Designing a helical minibinder against S-adenosylmethionine decarboxylase

How does a small protein hold on to a surface that is partly oily and partly charged? This site on S-adenosylmethionine decarboxylase posed that problem, with aliphatic and aromatic side chains lying among carboxylates that are costly to pull out of water.

The target sequence was: MGVVAIKQIEPAQEVWGIASSIDIYDCDPDKIRDADYIKNFVRDLCDLIDMKRFGETQVVHFGEDEKVAGFSMVQLIETSLISAHFANMTNTTYLDVFSCKPYDPEVVKNFAAGYFGGSTTNINVTYRK

The starting binder, 63 residues long, was: SIMERIRAIRKMLPLASKKLKRTTAELEEAEESGESEETIEYARRRVRRAARLLGMVRRIAAQ

Modelled complex:
């Protein structure tokens, strides 16, 4: 007598996309203040997780209020978008990756943390339907 | 956790290696098909970029 087949896949909720909100603390201050390094990160991340970029990576420094100063980044991808803010005061990266093409949020988190030299992270993942 | 980090690193390496294999194959095909010098140089840049990505992933894995 073999194992009875389980039909649990029929009521499975469809997941339209994955949104990951990733905080990376104690980043290397030189890396998060380097616009070209940020652009290279986006290129390398998209290459790693096989996401196709659409258009240029937008990286803009907002700096008059030192409390919130830092680069913001937006990158459209064919399957949705990536964005981030790099806070100068705390050397914290706030990264958002949203895609309807599946990817592993832990891969993204650990790649980004290593890329920016961050020591600790926080992650929240939402499965959008 | 440490186990989640280890599993993520184990996934990064094959992903980066796959990109390098794919771009290398694309360069070889461009050379064999007699594509323009511009197309071949573009393919070479993609191979170099994939190789740098693999190097970066290896450094992250070693942290």
């Amino acid at each position: 007598m073999g194992v009875v087949a389980i039909k649990q896949i029929e009521p499975a909720q469809e997941v339209w996309g994955i949104a990951s909100s990733i905080d990376i603390y104690d980043c290397d201050p030189d890396k998060i203040r380097d616009a070209d390094y940020i652009k290279n990160f986006v290129r390398d991340l998209c290459d790693l997780i096989d996401m196709k970029r659409f258009g240029e990576t937008q990286v803009v420094h907002f700096g008059e209020d030192e409390k919130v100063a830092g680069f913001s980044m937006v990158q459209l991808i064919e399957t949705s978008l990536i964005s981030a803010h790099f806070a100068n005061m705390t050397n914290t990266t706030y990264l958002d990756v949203f895609s309807c093409k599946p990817y592993d949020p832990e891969v993204v988190k650990n790649f980004a943390a290593g890329y920016f030299g961050g020591s600790t992270t926080n992650i929240n993942v939402t499965y959008r339907k | 956790s440490i186990m989640e980090r280890i599993r993520a690193i184990r996934k990064m390496l094959p992903l980066a290696s796959k990109k390098l294999k794919r771009t290398t194959a694309e360069l070889e095909e461009a050379e064999e098909s007699g594509e323009s010098e511009e197309t071949i140089e573009y393919a070479r840049r993609r191979v170099r970029r994939a190789a740098r990505l693999l190097g970066m992933v290896r450094r992250i894995a070693a942290q």

Every structure here was computed, and every change in binding reflects how a prediction model rated the variant's interface, with nothing measured.

At the start, the binder's first helix laid Met12 against the target's Val107, Asn110 and Phe111, while its second brought Leu53, Val57 and Ile60 to that same phenylalanine. Basic binder residues paired with nearby target aspartates. Each step applied its mutations to the running best binder, and they were carried forward only if the variant scored above it.

The first step, E4Y+K11E+L15V, decreased predicted affinity. Binder Tyr4 reached the target's Asn110 and Gly114, but Glu11 turned a salt bridge with target Asp104 into a meeting of like charges, and the shorter Val15 only grazed target Leu48. Binder Ala8 also lost its contacts, so several causes were possible.

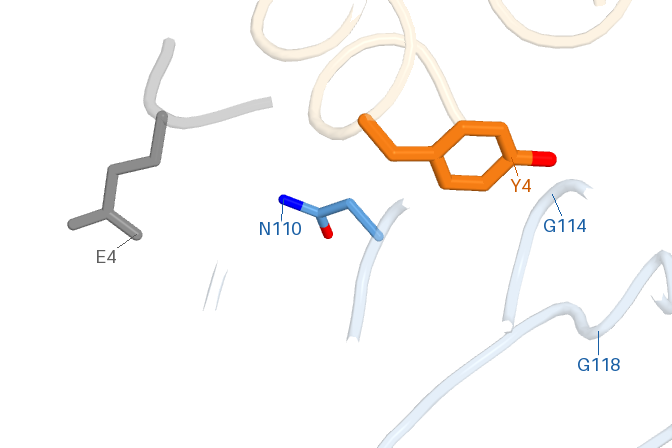
E4Y is shown near target Asn110, Gly114 and Gly118, the old binder laid onto the new pose, with the old side chain gray, the new one orange and target residues blue. These views use one predicted model apiece and draw its polar contacts as dashes; the text follows the consensus of the predictions, so the two can differ.

K19H+M56I scored far above the start and became the running best. Binder His19 stayed against target Asp47 but gave up the lysine's salt bridge to Asp50, and binder Arg49 lost its bridge to Asp47. Ile56 rested on target Tyr115, as methionine had. A stiffer, branched side chain may cover that ring at less cost in flexibility, but the contacts did not explain so large a gain, and neither mutation was tested alone.

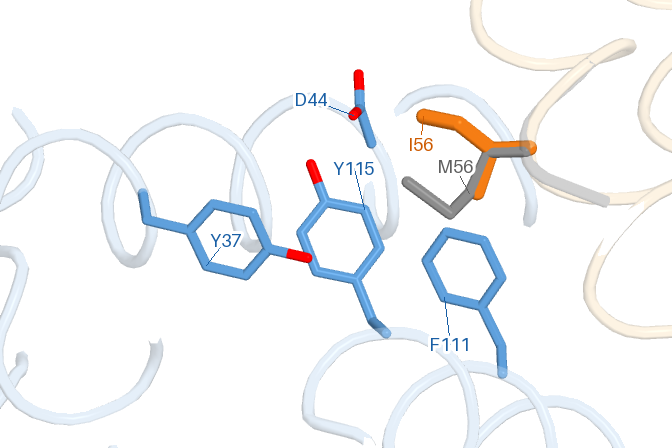
M56I is shown with target Tyr37, Asp44, Phe111 and Tyr115.

With K11E+R52G+R59E, predicted binding was essentially unchanged. Binder position 11 lost its salt bridge to target Asp104 and most of its contact with Val107, while positions 52 and 59 had no lasting partner before or after. That bridge therefore seemed dispensable.

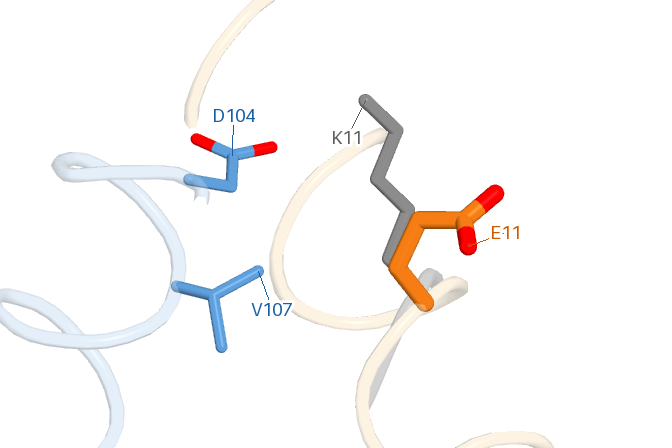
K11E appears beside target Asp104 and Val107.

E4S+H19K+R22N was predicted to bind worse. Binder Ser4 replaced a like-charge approach to target Glu106 with a hydrogen bond, and Lys19 recovered its bridge to target Asp50. However, binder Asn22 lost the arginine's bridge to that aspartate, and Leu15 left target Leu48. Those losses, or the removal of histidine, may have outweighed the new polar contacts.

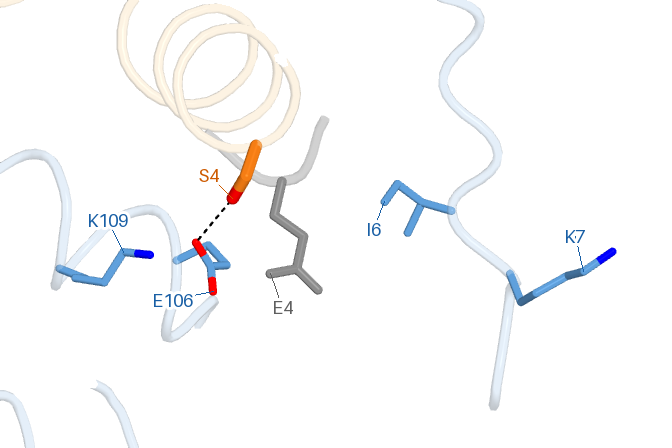
E4S is drawn with target Ile6, Lys7, Glu106 and Lys109.

Predicted affinity decreased sharply with H19K+T23V+I56H. Binder Lys19 formed a salt bridge with target Asp47, and position 23 remained out of contact. His56 still met target Tyr115, but a polar imidazole was plausibly a poorer cover for that aromatic surface than isoleucine.

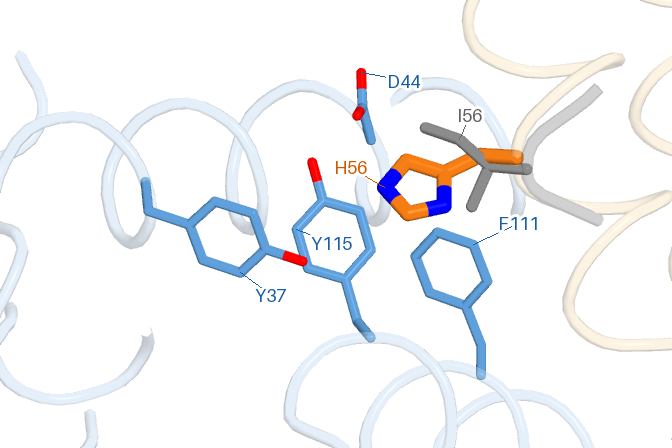
I56H is shown among target Tyr37, Asp44, Phe111 and Tyr115.

The next step, R7K+K11Y, scored below the running best. There, binder Arg7 and Lys11 had both paired with target Asp104. Now Lys7 had no regular partner, Tyr11 only brushed the target, and binder Ala8 slipped off target Glu106 and Val107. Losing both bridges may have mattered more than losing one.

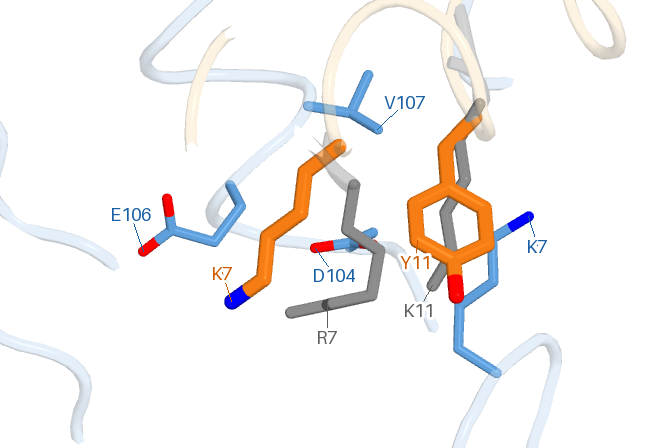
R7K+K11Y is shown with target Lys7, Asp104, Glu106 and Val107.

E4D+K11L+R52D scored about level with the running best and was set aside. The shorter binder Asp4 hardly reached target Glu106, and position 52 still made no steady contact. Leu11 kept the lysine's contact with target Val107 without its salt bridge, again suggesting that a positive charge here was optional.

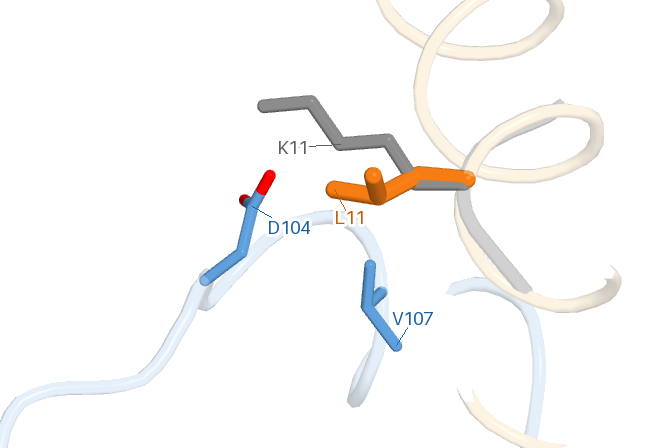
K11L appears next to target Asp104 and Val107.

For R5T+R7N+L53F, predicted binding was much weaker, and the model could no longer place the binder reliably. Binder Leu53 had nestled among target Asp44, Asp47, Leu48 and Phe111, where a phenyl ring may have been too bulky. The same step removed Arg7, a partner of target Asp104, so the cause was not isolated.

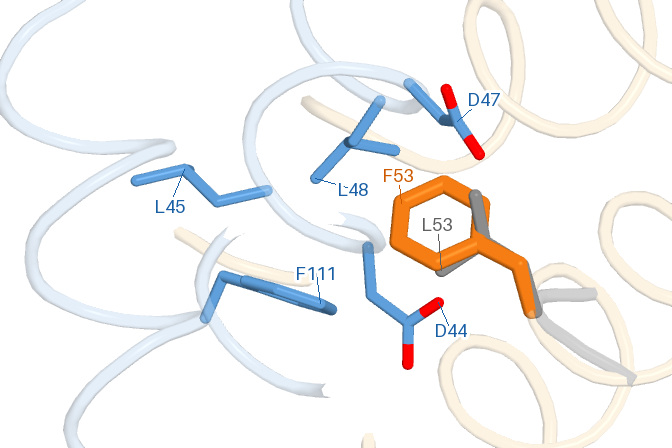
L53F is shown with target Asp44, Asp47, Leu48 and Phe111, the variant laid onto the earlier design's pose.

E4L+R5N+R49Q scored far below the running best. The binder docked differently: position 49 left target Arg43 for Ile49, Tyr103 and Val107, while binder Leu4 and Asn5 moved to the area around target Gly114. These new contacts belonged to a less favored arrangement and said little about the original one.

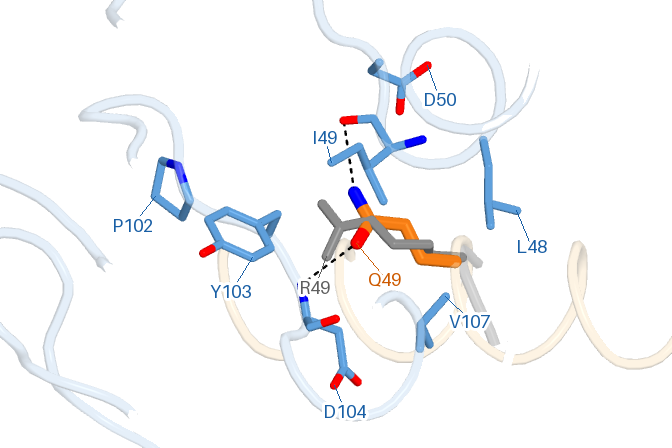
R49Q is drawn near target Ile49, Tyr103, Asp104 and Val107, the old binder laid onto the new pose.

L15I+H19R+R52Q decreased predicted affinity. Binder Ile15 kept contact with target Leu48, and Gln52 skimmed target Arg43. Arg19 bridged to both target Asp47 and Asp50, while binder Arg22 lost its own bridge to Asp50. The arginines may have competed, and exposed ion pairs often repay little of the cost of shedding water.

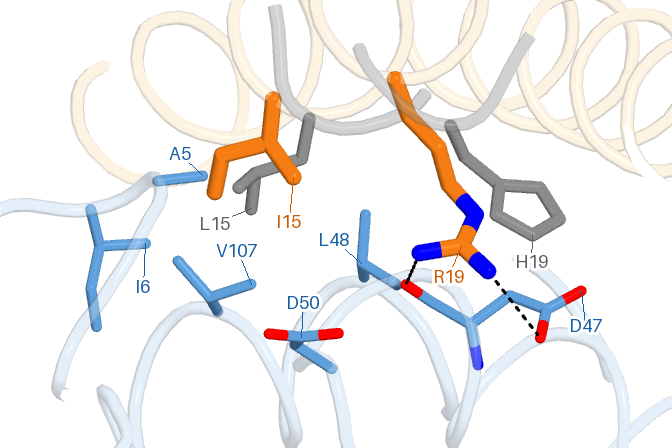
L15I+H19R is shown with target Asp47, Leu48, Asp50 and Val107.

E4R+R49E+I60V was predicted to bind far worse. The charge reversals relieved like-charge approaches to target Glu106 and Arg43, although binder Glu49, now paired with Arg43, also lay near target Asp47. Val60 kept contact with target Gly114 but no longer reached Phe111. Uncovering that ring and crowding the acids were both plausible costs.

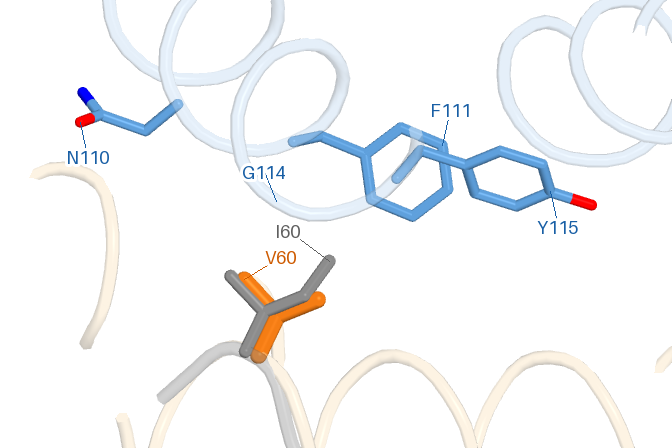
I60V appears with target Asn110, Phe111, Gly114 and Tyr115.

Predicted binding was weaker with H19K+A43L+I56R. Binder Arg56 stayed on target Tyr115 and added a hydrogen bond to Tyr37 and a salt bridge to Asp44. Binder Lys19 paired with target Asp50, and Leu43 stayed clear of the interface. Meanwhile, binder Ala8 and Leu15 lost nonpolar contacts, and the added polar bonds apparently did not compensate.

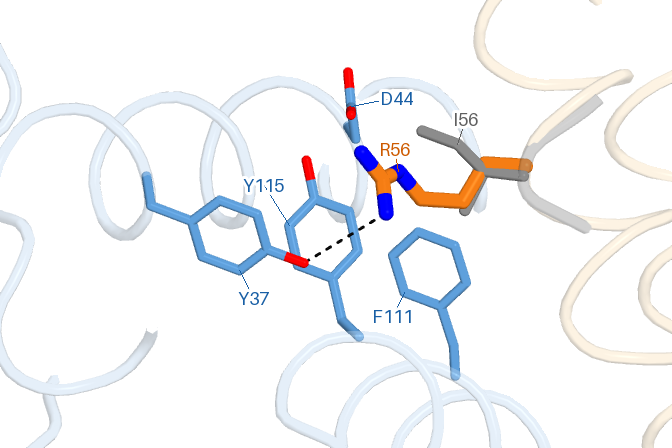
I56R is drawn with target Tyr37, Asp44, Phe111 and Tyr115.

M12V+I56Y brought a large decrease in predicted affinity, leaving no trustworthy docking to inspect. Binder Met12 had reached target Asn110 and Phe111, and Ile56 had covered target Tyr115. Valine may have been too short for the first role, or tyrosine too large for the second.

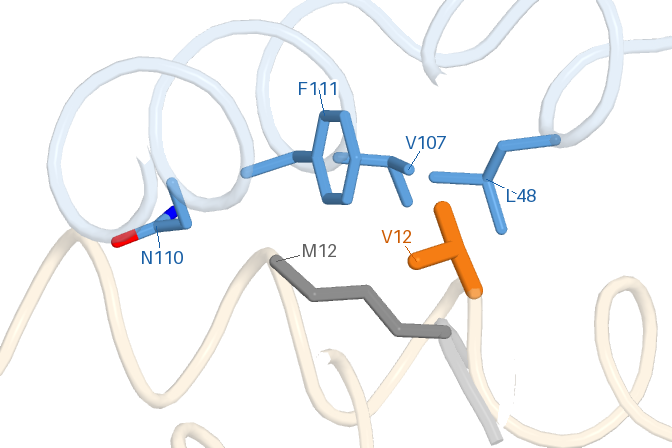
M12V is shown with target Leu48, Val107, Asn110 and Phe111, the variant superimposed on the earlier design's pose.

L53N+I56V scored far below the running best, and the binder's placement became uncertain. Asparagine put a polar amide where leucine had met target Leu48 and Phe111, while valine shortened the side chain facing target Tyr115. Together they probably removed too much nonpolar surface.

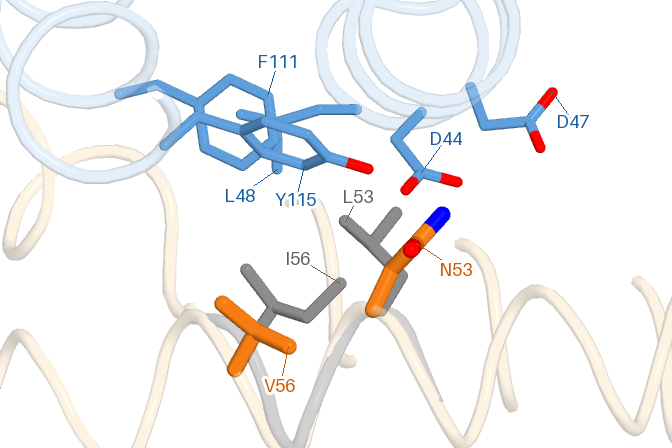
L53N+I56V is shown with target Asp47, Leu48, Phe111 and Tyr115, the variant laid onto the earlier design's pose.

With I6R+P14I+V57I, predicted affinity increased, and this variant became the running best. Binder Ile57 met target Phe111 as valine had, with one more carbon to offer. Positions 6 and 14 made no steady target contact, though replacing proline may have regularized the first helix. Binder Met12 gained target Leu48 as Leu15 left it, Ala8 lost some contact, and Gln63 hydrogen-bonded to the backbone of target Gly114. No single mutation could be credited.

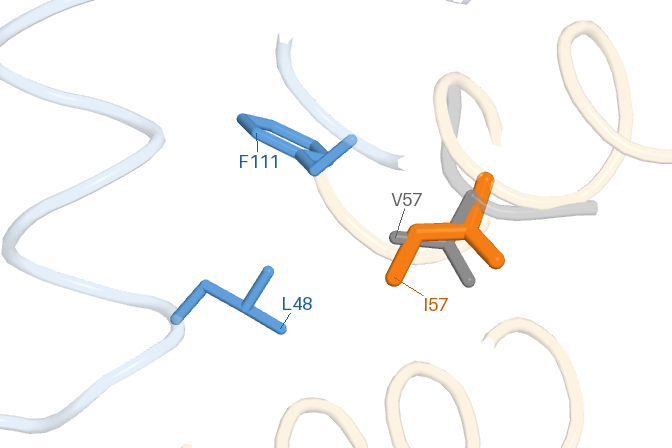
V57I appears beside target Leu48 and Phe111.

K11R+L53A was predicted to bind much worse, with no dependable bound arrangement. Arginine preserved the charge facing target Asp104, whereas alanine removed most of the side chain that had met target Asp47, Leu48 and Phe111. Since binder position 11 had tolerated other changes, losing Leu53 was the likelier cause.

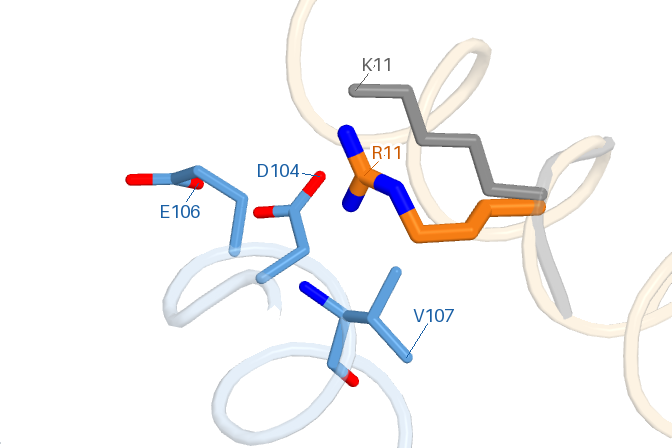
K11R is drawn with target Asp104, Glu106 and Val107, the variant overlaid on the earlier design's pose.

A8Y+A16K+Q63R made predicted binding far weaker, and the model found no convincing fit. Binder Ala8 had sat against target Asn110 and Ala16 just within reach of target Leu48, so larger side chains may have held the helix away. The step also replaced Gln63, the hydrogen-bond partner of target Gly114.

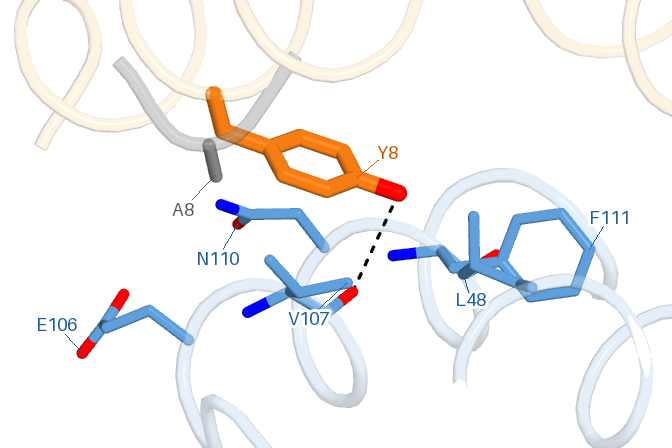
A8Y is shown among target Leu48, Glu106, Val107, Asn110 and Phe111.

The best design overall carried I6R+P14I+K19H+M56I+V57I and scored far above the start, with a confidently predicted interface.

Its sequence was: SIMERRRAIRKMLILASKHLKRTTAELEEAEESGESEETIEYARRRVRRAARLLGIIRRIAAQ

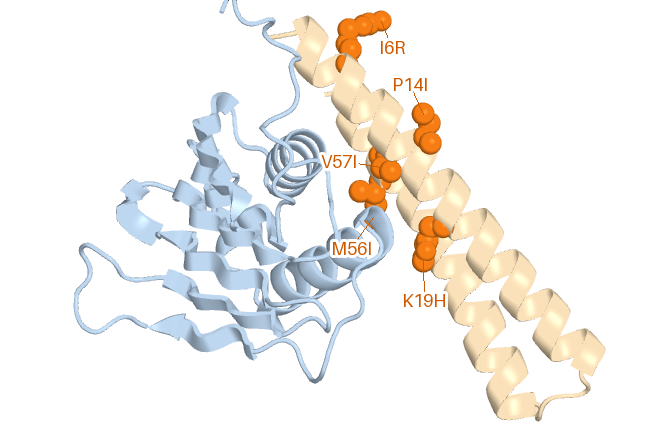
The whole final complex is shown with the target pale blue, the binder pale orange and the side chains that differ from the start as orange spheres.

What the predictions favored was a closely fitted nonpolar face over the target's Leu48, Phe111 and Tyr115. On the binder, that meant a long, flexible Met12, leucine at 53, and isoleucines at 56, 57 and 60. Around this core they favored small residues at 8 and 16, histidine at 19 against target Asp47, and arginines at 22 and 49 near target Asp50 and Asp47, perhaps helped by a first helix without proline. Binder positions 11 and 52 were more forgiving.

Because mutations always came in groups, these preferences remained inferences. The predictions argued against making binder position 53 larger, smaller or polar, shortening 12 or 60, putting polar or aromatic side chains at 56, and trading nonpolar fit for extra salt bridges.